# Editing a nanobody against the helical surface of FosA

The nanobody covered a mostly helical patch on FosA, a bacterial glutathione transferase that confers fosfomycin resistance. The patch mixed acidic and amide side chains with nonpolar surface.

Target sequence: MTITNINHITLAVSNIHRAFSFYKDVLGFKPLVKWDQGAYFLIGDFWFCLNVDLAREPQSCYTHYAFSVSSEDFEMMADKIQNSGAHIFKENTSPGESLYFLDPDGHKLEIHVGNSEARIAAKKANLGNWKNVEWFV

Starting nanobody: QVQLQESGGGLVQPGGSLRLSCAASGFTLGYFAMSWVRQAPGEGREWVSTIRGFGGSTYYADSVKGRFTIARDNVKNTLYLLMDSLKSDDTAVYYCARYFLYRKRFRYWGQGTQVTVSS

Predicted complex (target, then binder):
């Protein structure tokens, strides 16, 4: 008996038209449906959702969502995101290229080149500031 | 492959007008910051104007404000510089270039088009 995958993610937004335009036109997510209180997209096969929730407030914590991009497309996508006016909230100091940015509602997002195998290999070669590491791989 | 190709330069009298064009291929011009940069004989390159992506703002060097207009046509994937009230000081090779906001530098350049303002 096992959880097999993340089925979907839903982000709360205050303005559905603004959010829809950002995820469709800037990030290039494939729209499935939009209505007055929400929208569904696909990122490849992954189901991504927006829902209107006016109680939403930006958070200061590190919680964010990272989307994959190929190394070939990274610089063009990063530049596109910056040209859209998205706020960049941190510099990348981790292995692999990343851009850390806010969506129009202040959700912390990332585009990243790499995967867990590449990260594990880089950290086994140099732990950096990690302490008391326990490997399970 | 990214390519930028300028055209529309020529000889014009002081007070005259020209429209420069820059055809872009290999990328969608409307998503990115695009600039005109000029180089007069014996001088370094001088930034002239920038238009931001996504219907973004336009910016001009003080030396050309009120006389030059930057624009783009996303259907033709073409950048323009409309130059009015030309002066002899505007004589230069004009380059279109993509300004890479992510890297904070110009990356792709056209070959340039000569503008000469002379009586």
């Amino acid at each position: 008996m096992t959880i097999t995958n993340i089925n979907h993610i839903t982000l709360a937004v205050s303005n559905i038209h603004r959010a829809f335009s950002f995820y469709k036109d800037v990030l290039g997510f494939k729209p499935l449906v939009k209505w007055d209180q929400g929208a569904y997209f696909l990122i490849g096969d992954f189901w991504f959702c927006l829902n209107v929730d006016l109680a939403r407030e930006p958070q200061s914590c590190y919680t964010h969502y990272a989307f994959s991009v190929s190394s070939e497309d990274f610089e063009m996508m990063a530049d596109k995101i910056q040209n859209s006016g998205a706020h960049i909230f941190k510099e990348n100091t981790s292995p692999g290229e990343s851009l850390y940015f806010l969506d129009p509602d202040g959700h912390k997002l990332e585009i990243h080149v790499g995967n867990s195998e590449a990260r594990i290999a880089a950290k086994k070669a140099n732990l950096g500031n990690w302490k008391n590491v326990e490997w399970f791989v | 492959q990214v390519q930028l190709q300028e055209s529309g330069g020529g000889l014009v009298q002081p007070g005259g007008s020209l429209r420069l064009s820059c055809a872009a291929s290999g990328f969608t011009l409307g998503y990115f910051a695009m600039s005109w940069v000029r180089q007069a004989p014996g001088e370094g390159r001088e930034w002239v104007s920038t238009i931001r992506g996504f219907g973004g703002s336009t910016y001009y060097a003080d030396s050309v404000k009120g006389r030059f207009t930057i624009a783009r046509d996303n259907v033709k994937n073409t950048l323009y510089l409309l130059m009015d009230s030309l002066k002899s000081d505007d004589t230069a090779v004009y380059y279109c270039a993509r300004y890479f906001l992510y890297r904070k530098r110009f990356r792709y350049w056209g070959q340039g088009t000569q503008v000469t303002v002379s009586s």

Every structure and binding outcome here came from computation, and nothing was measured. Residues are numbered sequentially along each chain, without an antibody numbering scheme.

The main target helix displayed Glu75, Met76, Asp79, Lys80 and Asn83. The nanobody's first two binding loops, CDR1 and CDR2, lay around Lys80 and Asn83, while CDR3 reached along to Glu75. Each mutant was built on the running best, initially the starting nanobody, and compared with it.

## Mutant 1: G53L+R98K+L101Y

Binder Gly53 and Leu101 made backbone hydrogen bonds to target Asn83 and Asp79, respectively. Binder Arg98 lay against target Met76 and formed a salt bridge with Asp79.

In this model, G53L+R98K+L101Y appeared to leave the nanobody far worse at binding, and the edits were dropped. No reliable pose emerged. Leucine may have crowded the space around glycine, but the three effects could not be separated.

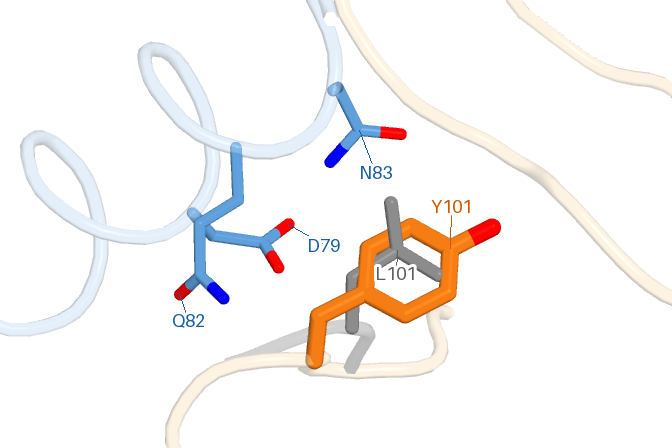
L101Y is shown with target Asp79, Gln82 and Asn83, with the old side chain gray, the new one orange and target residues blue. Dashes in these pictures mark polar contacts in a single prediction; the discussion ignores those that don't recur across predictions.

## Mutant 2: G53A+F100W

These edits enlarged binder Gly53, beside target Asn83, and binder Phe100, which rested on target Asp79.

The predicted consequence was greatly weakened binding, so the starting design remained. The mutant could not be placed with confidence, leaving no contacts to explain the loss.

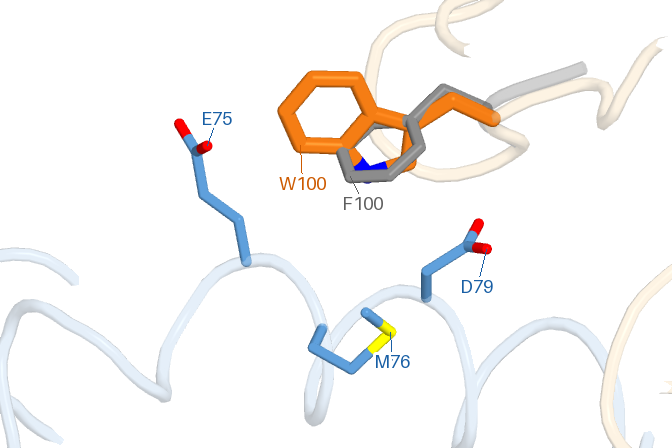
F100W is shown with target Glu75, Met76 and Asp79.

## Mutant 3: R98K+F100P+R107Y

In CDR3, Arg98 and Arg107 formed salt bridges with target Asp79 and Glu75, respectively, while Phe100 leaned on Asp79.

Following these edits, the nanobody was predicted to bind more weakly, and none was kept. Lys98 preserved arginine's contacts, but Pro100 only grazed Asp79, Tyr107 found no lasting partner, and binder Gly53 lost its bond to Asn83. Losing a charge pair and constraining the loop with proline were both plausible costs.

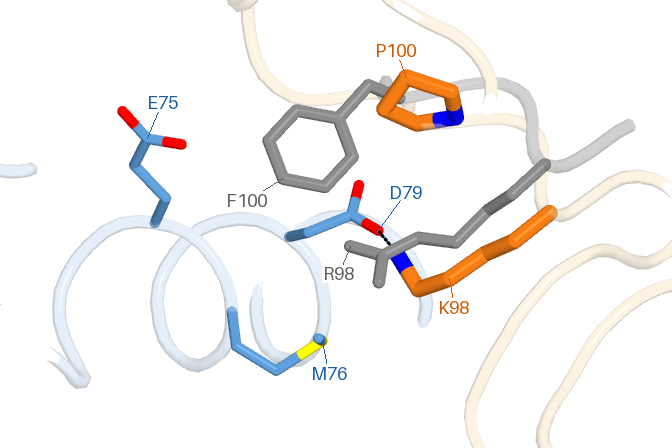
R98K+F100P is shown with target Glu75, Met76 and Asp79.

## Mutant 4: Y31W+F100N

Tyr31 in CDR1 lay against target Lys80, and Phe100 in CDR3 against target Asp79.

Tighter binding was computed for Y31W+F100N, which became the running best. Trp31 still touched Lys80, while Asn100 stayed against Asp79 and added a hydrogen bond to target Glu75. The gain came although binder Arg98 lost its salt bridge and its packing on Met76, and binder Tyr102 lost a backbone bond to Asp79. A small amide probably suited this acidic spot better than a phenyl ring, though Trp31 may also have contributed.

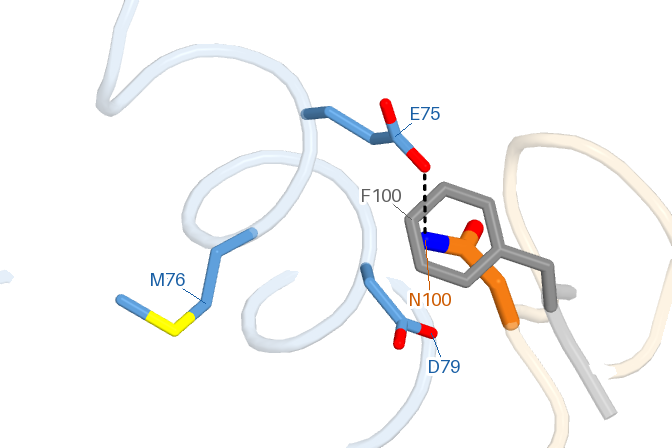
F100N is shown with target Glu75, Met76 and Asp79.

## Mutant 5: G53V

This edit placed a branched side chain on CDR2's Gly53, whose backbone bonded to target Asn83.

G53V was expected to weaken binding greatly and was discarded. Val53 pressed against Asn83 without the hydrogen bond. Neighbouring Phe54 came away from target Val26, Lys80 and Asn83, while binder Trp31 picked up target Asp25 and Val26. The added bulk apparently shifted how the loops sat.

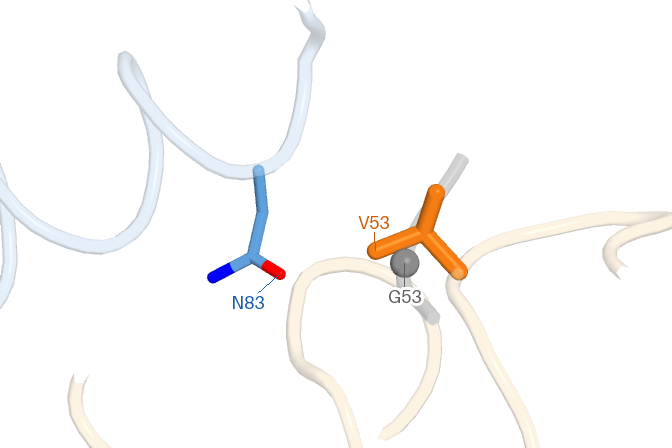
G53V is shown with target Asn83.

## Mutant 6: Y102L

Tyr102 in CDR3 nestled against target Phe74, Ala78, Gln82 and Leu99.

Scoring Y102L suggested poorer predicted binding, so tyrosine stayed. Leu102 touched only target Glu75 and Ala78. Although hydrophobic, leucine probably lacked the reach and flat face needed to cover this patch.

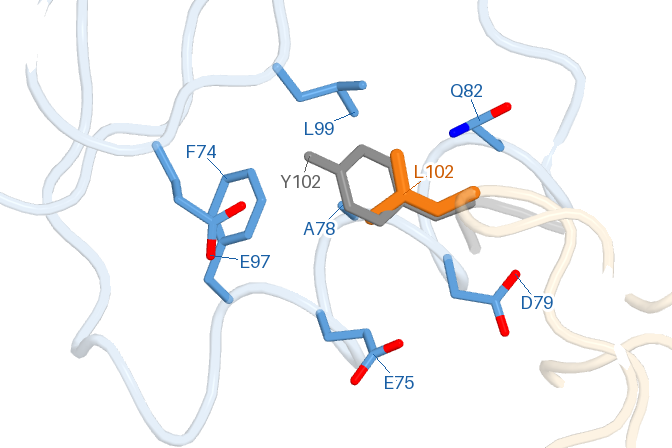
Y102L is shown with target residues including Phe74, Glu75, Ala78, Gln82 and Leu99.

## Mutant 7: F32G+Y99R+L101K

Binder Phe32 covered target Met76, Asp79 and Lys80, whereas binder Tyr99 scarcely reached Asp79. Binder Leu101, besides its backbone bond, lay on target Gln82 and Asn83.

In the model, these edits appeared to make binding far worse, and they were rejected. The pose was too uncertain to interpret. Stripping away Phe32's ring was a likely cost, but the new positive charges may also have mattered.

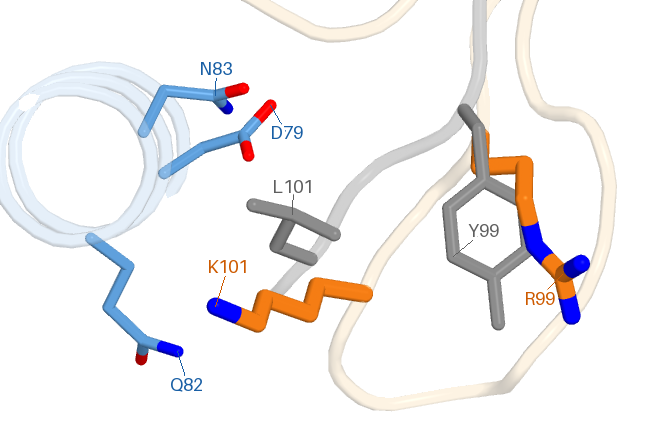
Y99R+L101K is shown laid onto the earlier design's pose, with target Asp79, Gln82 and Asn83.

## Mutant 8: R98I

In the running best, CDR3's Arg98 merely brushed target Met76.

The computed consequence of R98I was strengthened binding, and the edit was carried forward. Ile98 settled against Met76, as did binder Phe27. Binder Asn100 gained packing on target Glu75 and a hydrogen bond to Asp79. With arginine's salt bridge already gone, a compact hydrophobic side chain was probably the better partner for methionine.

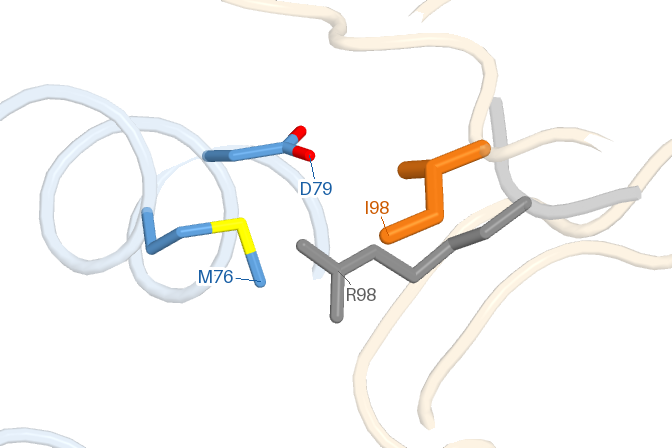
R98I is shown with target Met76 and Asp79.

## Mutant 9: A33Y+G53T

Ala33 in CDR1 made a backbone hydrogen bond to target Asn83, which binder Gly53 now touched only lightly.

Following A33Y+G53T, the modelled nanobody bound more weakly, and both edits were dropped. The new side chains contacted Asn83, but the backbone bond vanished. Binder Phe54 again lost target Val26, Lys80 and Asn83. The resemblance to G53V suggested crowding at position 53, without excluding a cost from Tyr33.

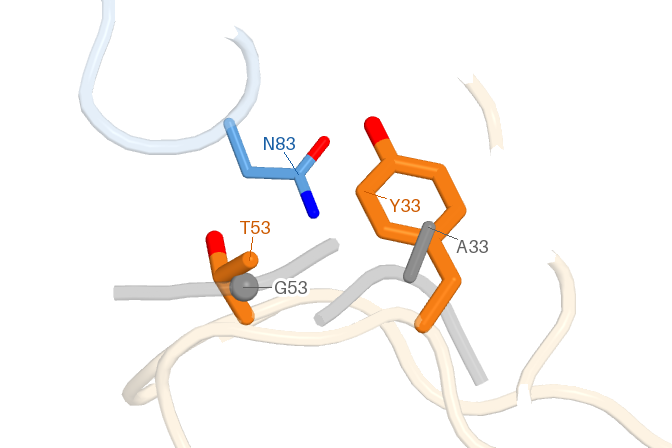
A33Y+G53T is shown with target Asn83.

## Mutant 10: T28D+W31Y+R52D

In CDR1, Thr28 had no stable target contact and Trp31 rested on target Lys80. Arg52 in CDR2 skimmed target Asn83.

The computation gave tighter binding, making this the running best. The restored Tyr31 kept the Lys80 contact, neither aspartate engaged the target steadily, and binder Tyr108 gained a hydrogen bond to target Glu75. Contacts at the edited positions did not explain the gain, which may have reflected altered charge or loop shape.

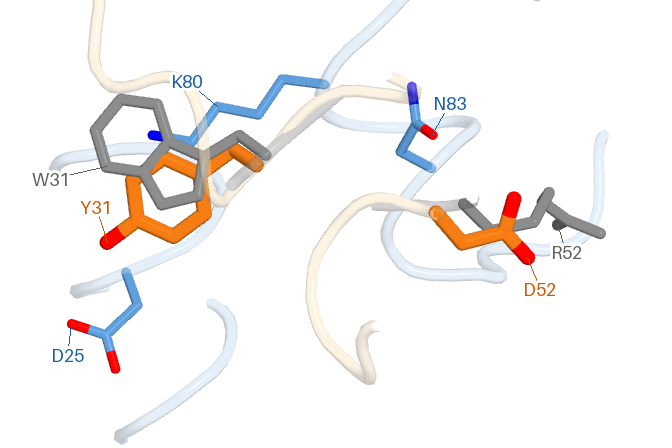
W31Y+R52D is shown with target Asp25, Lys80 and Asn83.

## Mutant 11: N100F+K104G+R105E

Binder Asn100 hydrogen-bonded to target Glu75 and touched Asp79. Further along CDR3, Lys104 and Arg105 had no regular target partners.

These edits were expected to weaken binding and were not retained. Phe100 lay across Glu75, Met76 and Asp79 without the hydrogen bond. Binder Tyr102 regained contacts with target Asp79 and Gln82, but both it and binder Arg103 lost polar links to target Glu97. Removing the amide, or making the loop less positive near an acidic surface, could have been responsible.

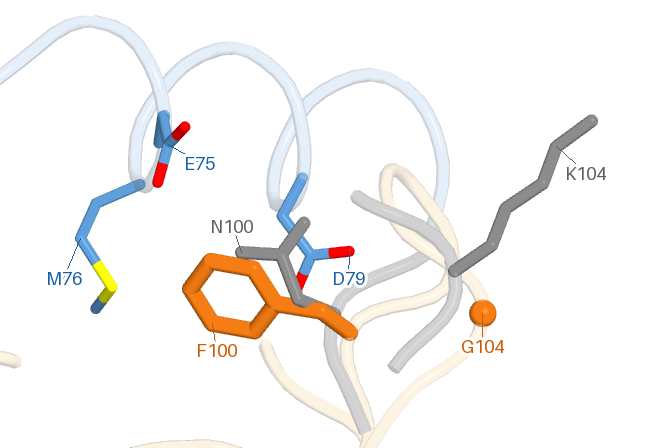
N100F+K104G is shown with target Glu75, Met76 and Asp79.

## Mutant 12: I98M+L101Q

Binder Ile98 touched target Met76, and the side chain of binder Leu101 covered target Gln82 and Asn83.

Scoring pointed to poorer predicted binding, leaving the running best unchanged. Met98 still reached Met76. Gln101 kept the backbone bond to Asp79 and added a hydrogen bond to Asn83, but left Gln82. Asn83 switched its backbone partner from binder Ala33 to Tyr31, binder Val2 lost Met76, and Asn100 lost its bond to Glu75. The new bonds apparently did not repay these losses.

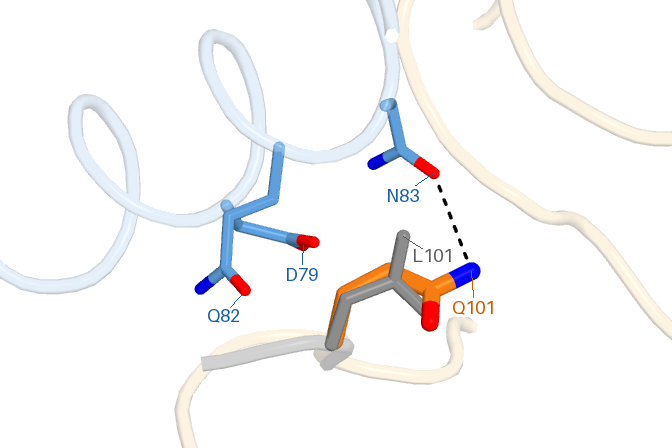
L101Q is shown with target Asp79, Gln82 and Asn83.

## Mutant 13: F32Y

This edit added a hydroxyl to CDR1's Phe32, which spanned target Met76, Asp79 and Lys80.

In this model, F32Y appeared to leave binding about the same, and phenylalanine was retained. Tyr32 preserved the ring's contacts and hydrogen-bonded to the Met76 backbone. That bond may only have offset the cost of taking the hydroxyl out of water.

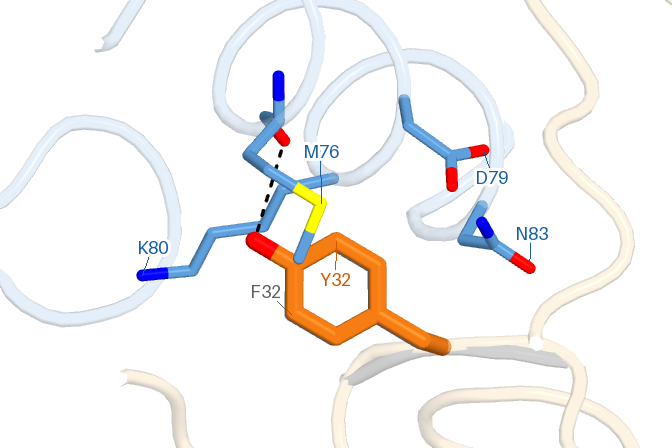
F32Y is shown with target Met76, Asp79, Lys80 and Asn83.

## Mutant 14: Y31N+F32Y+N100W

Binder Tyr31 lay on target Lys80, beside Phe32's hold on Met76, Asp79 and Lys80. Binder Asn100 bonded to target Glu75.

The predicted consequence was much weaker binding, and the mutant was set aside. Asn31 still touched Lys80, Tyr32 repeated its bond to Met76, and Trp100 covered Glu75, Met76 and Asp79 without hydrogen bonding. Binder Val2 and Ile98 lost Met76, while Tyr102 traded target Glu97 for Asp79 and Gln82. Since F32Y alone was neutral, the bulk at 100 or the missing ring at 31 was the likelier cause.

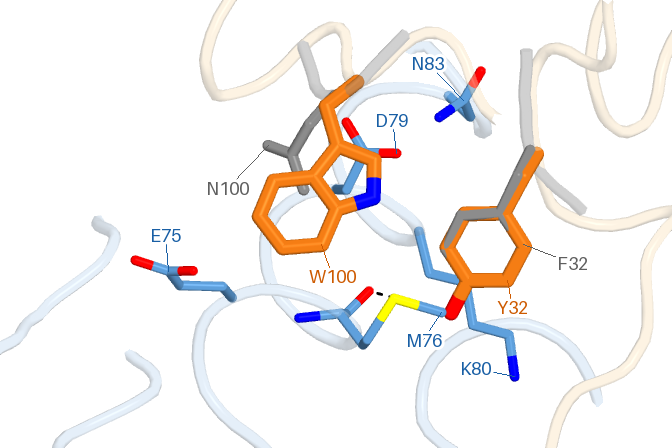
F32Y+N100W is shown with target Glu75, Met76, Asp79, Lys80 and Asn83.

## Mutant 15: F54N+Y102L

Phe54 in CDR2 contacted target Val26, Lys80, Asn83 and Ser84. Binder Tyr102 lay against target Phe74, Ala78 and Leu99 and hydrogen-bonded to Glu97.

Weaker binding was computed, and neither edit was kept. Asn54 only skirted target Asn83, Ser84 and Gly85. Leu102 held Phe74 and Ala78 but lost Leu99 and Glu97. Both replacements seemed too small to cover what the rings had.

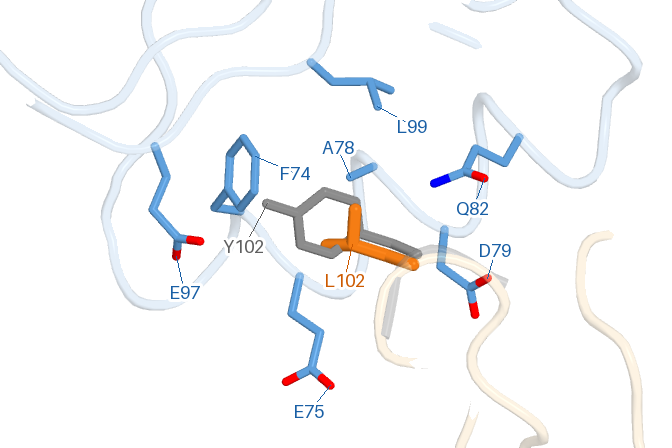
Y102L is shown with target residues including Phe74, Ala78, Glu97 and Leu99.

## The final design: T28D+R52D+R98I+F100N

Mutant 10 was the best overall, with a confidently modelled interface and far better predicted binding than the start.

Final sequence: QVQLQESGGGLVQPGGSLRLSCAASGFDLGYFAMSWVRQAPGEGREWVSTIDGFGGSTYYADSVKGRFTIARDNVKNTLYLLMDSLKSDDTAVYYCAIYNLYRKRFRYWGQGTQVTVSS

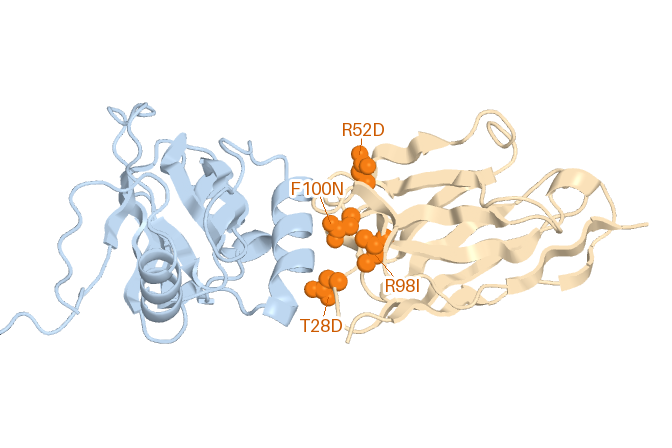
The final complex is shown with the target pale blue, the binder pale orange and side chains that differ from the start as orange spheres.

## What this surface wanted from a binder

The predictions favored aromatic rings at binder positions 32, 54 and 102. Phenylalanine and tyrosine served about equally at 32, while tyrosine at 102 reached both a nonpolar patch and target Glu97. Target Met76 suited hydrophobic Ile98, and target Lys80 was partnered by a ring at 31. Around acidic Glu75 and Asp79, the favored binder offered a small amide at 100, the backbone of Leu101, and arginines at 103 and 107. Near target Asn83, it kept small Ala33 and Gly53.

The predictions argued against adding a side chain at 53 or replacing Tyr102 with leucine. Less certainly, because those edits came in groups, they disfavored large rings at 100 and the removal of rings at 32 or 54. Added hydrogen bonds did not reliably improve predicted binding, so each had to be weighed against the contacts it disturbed.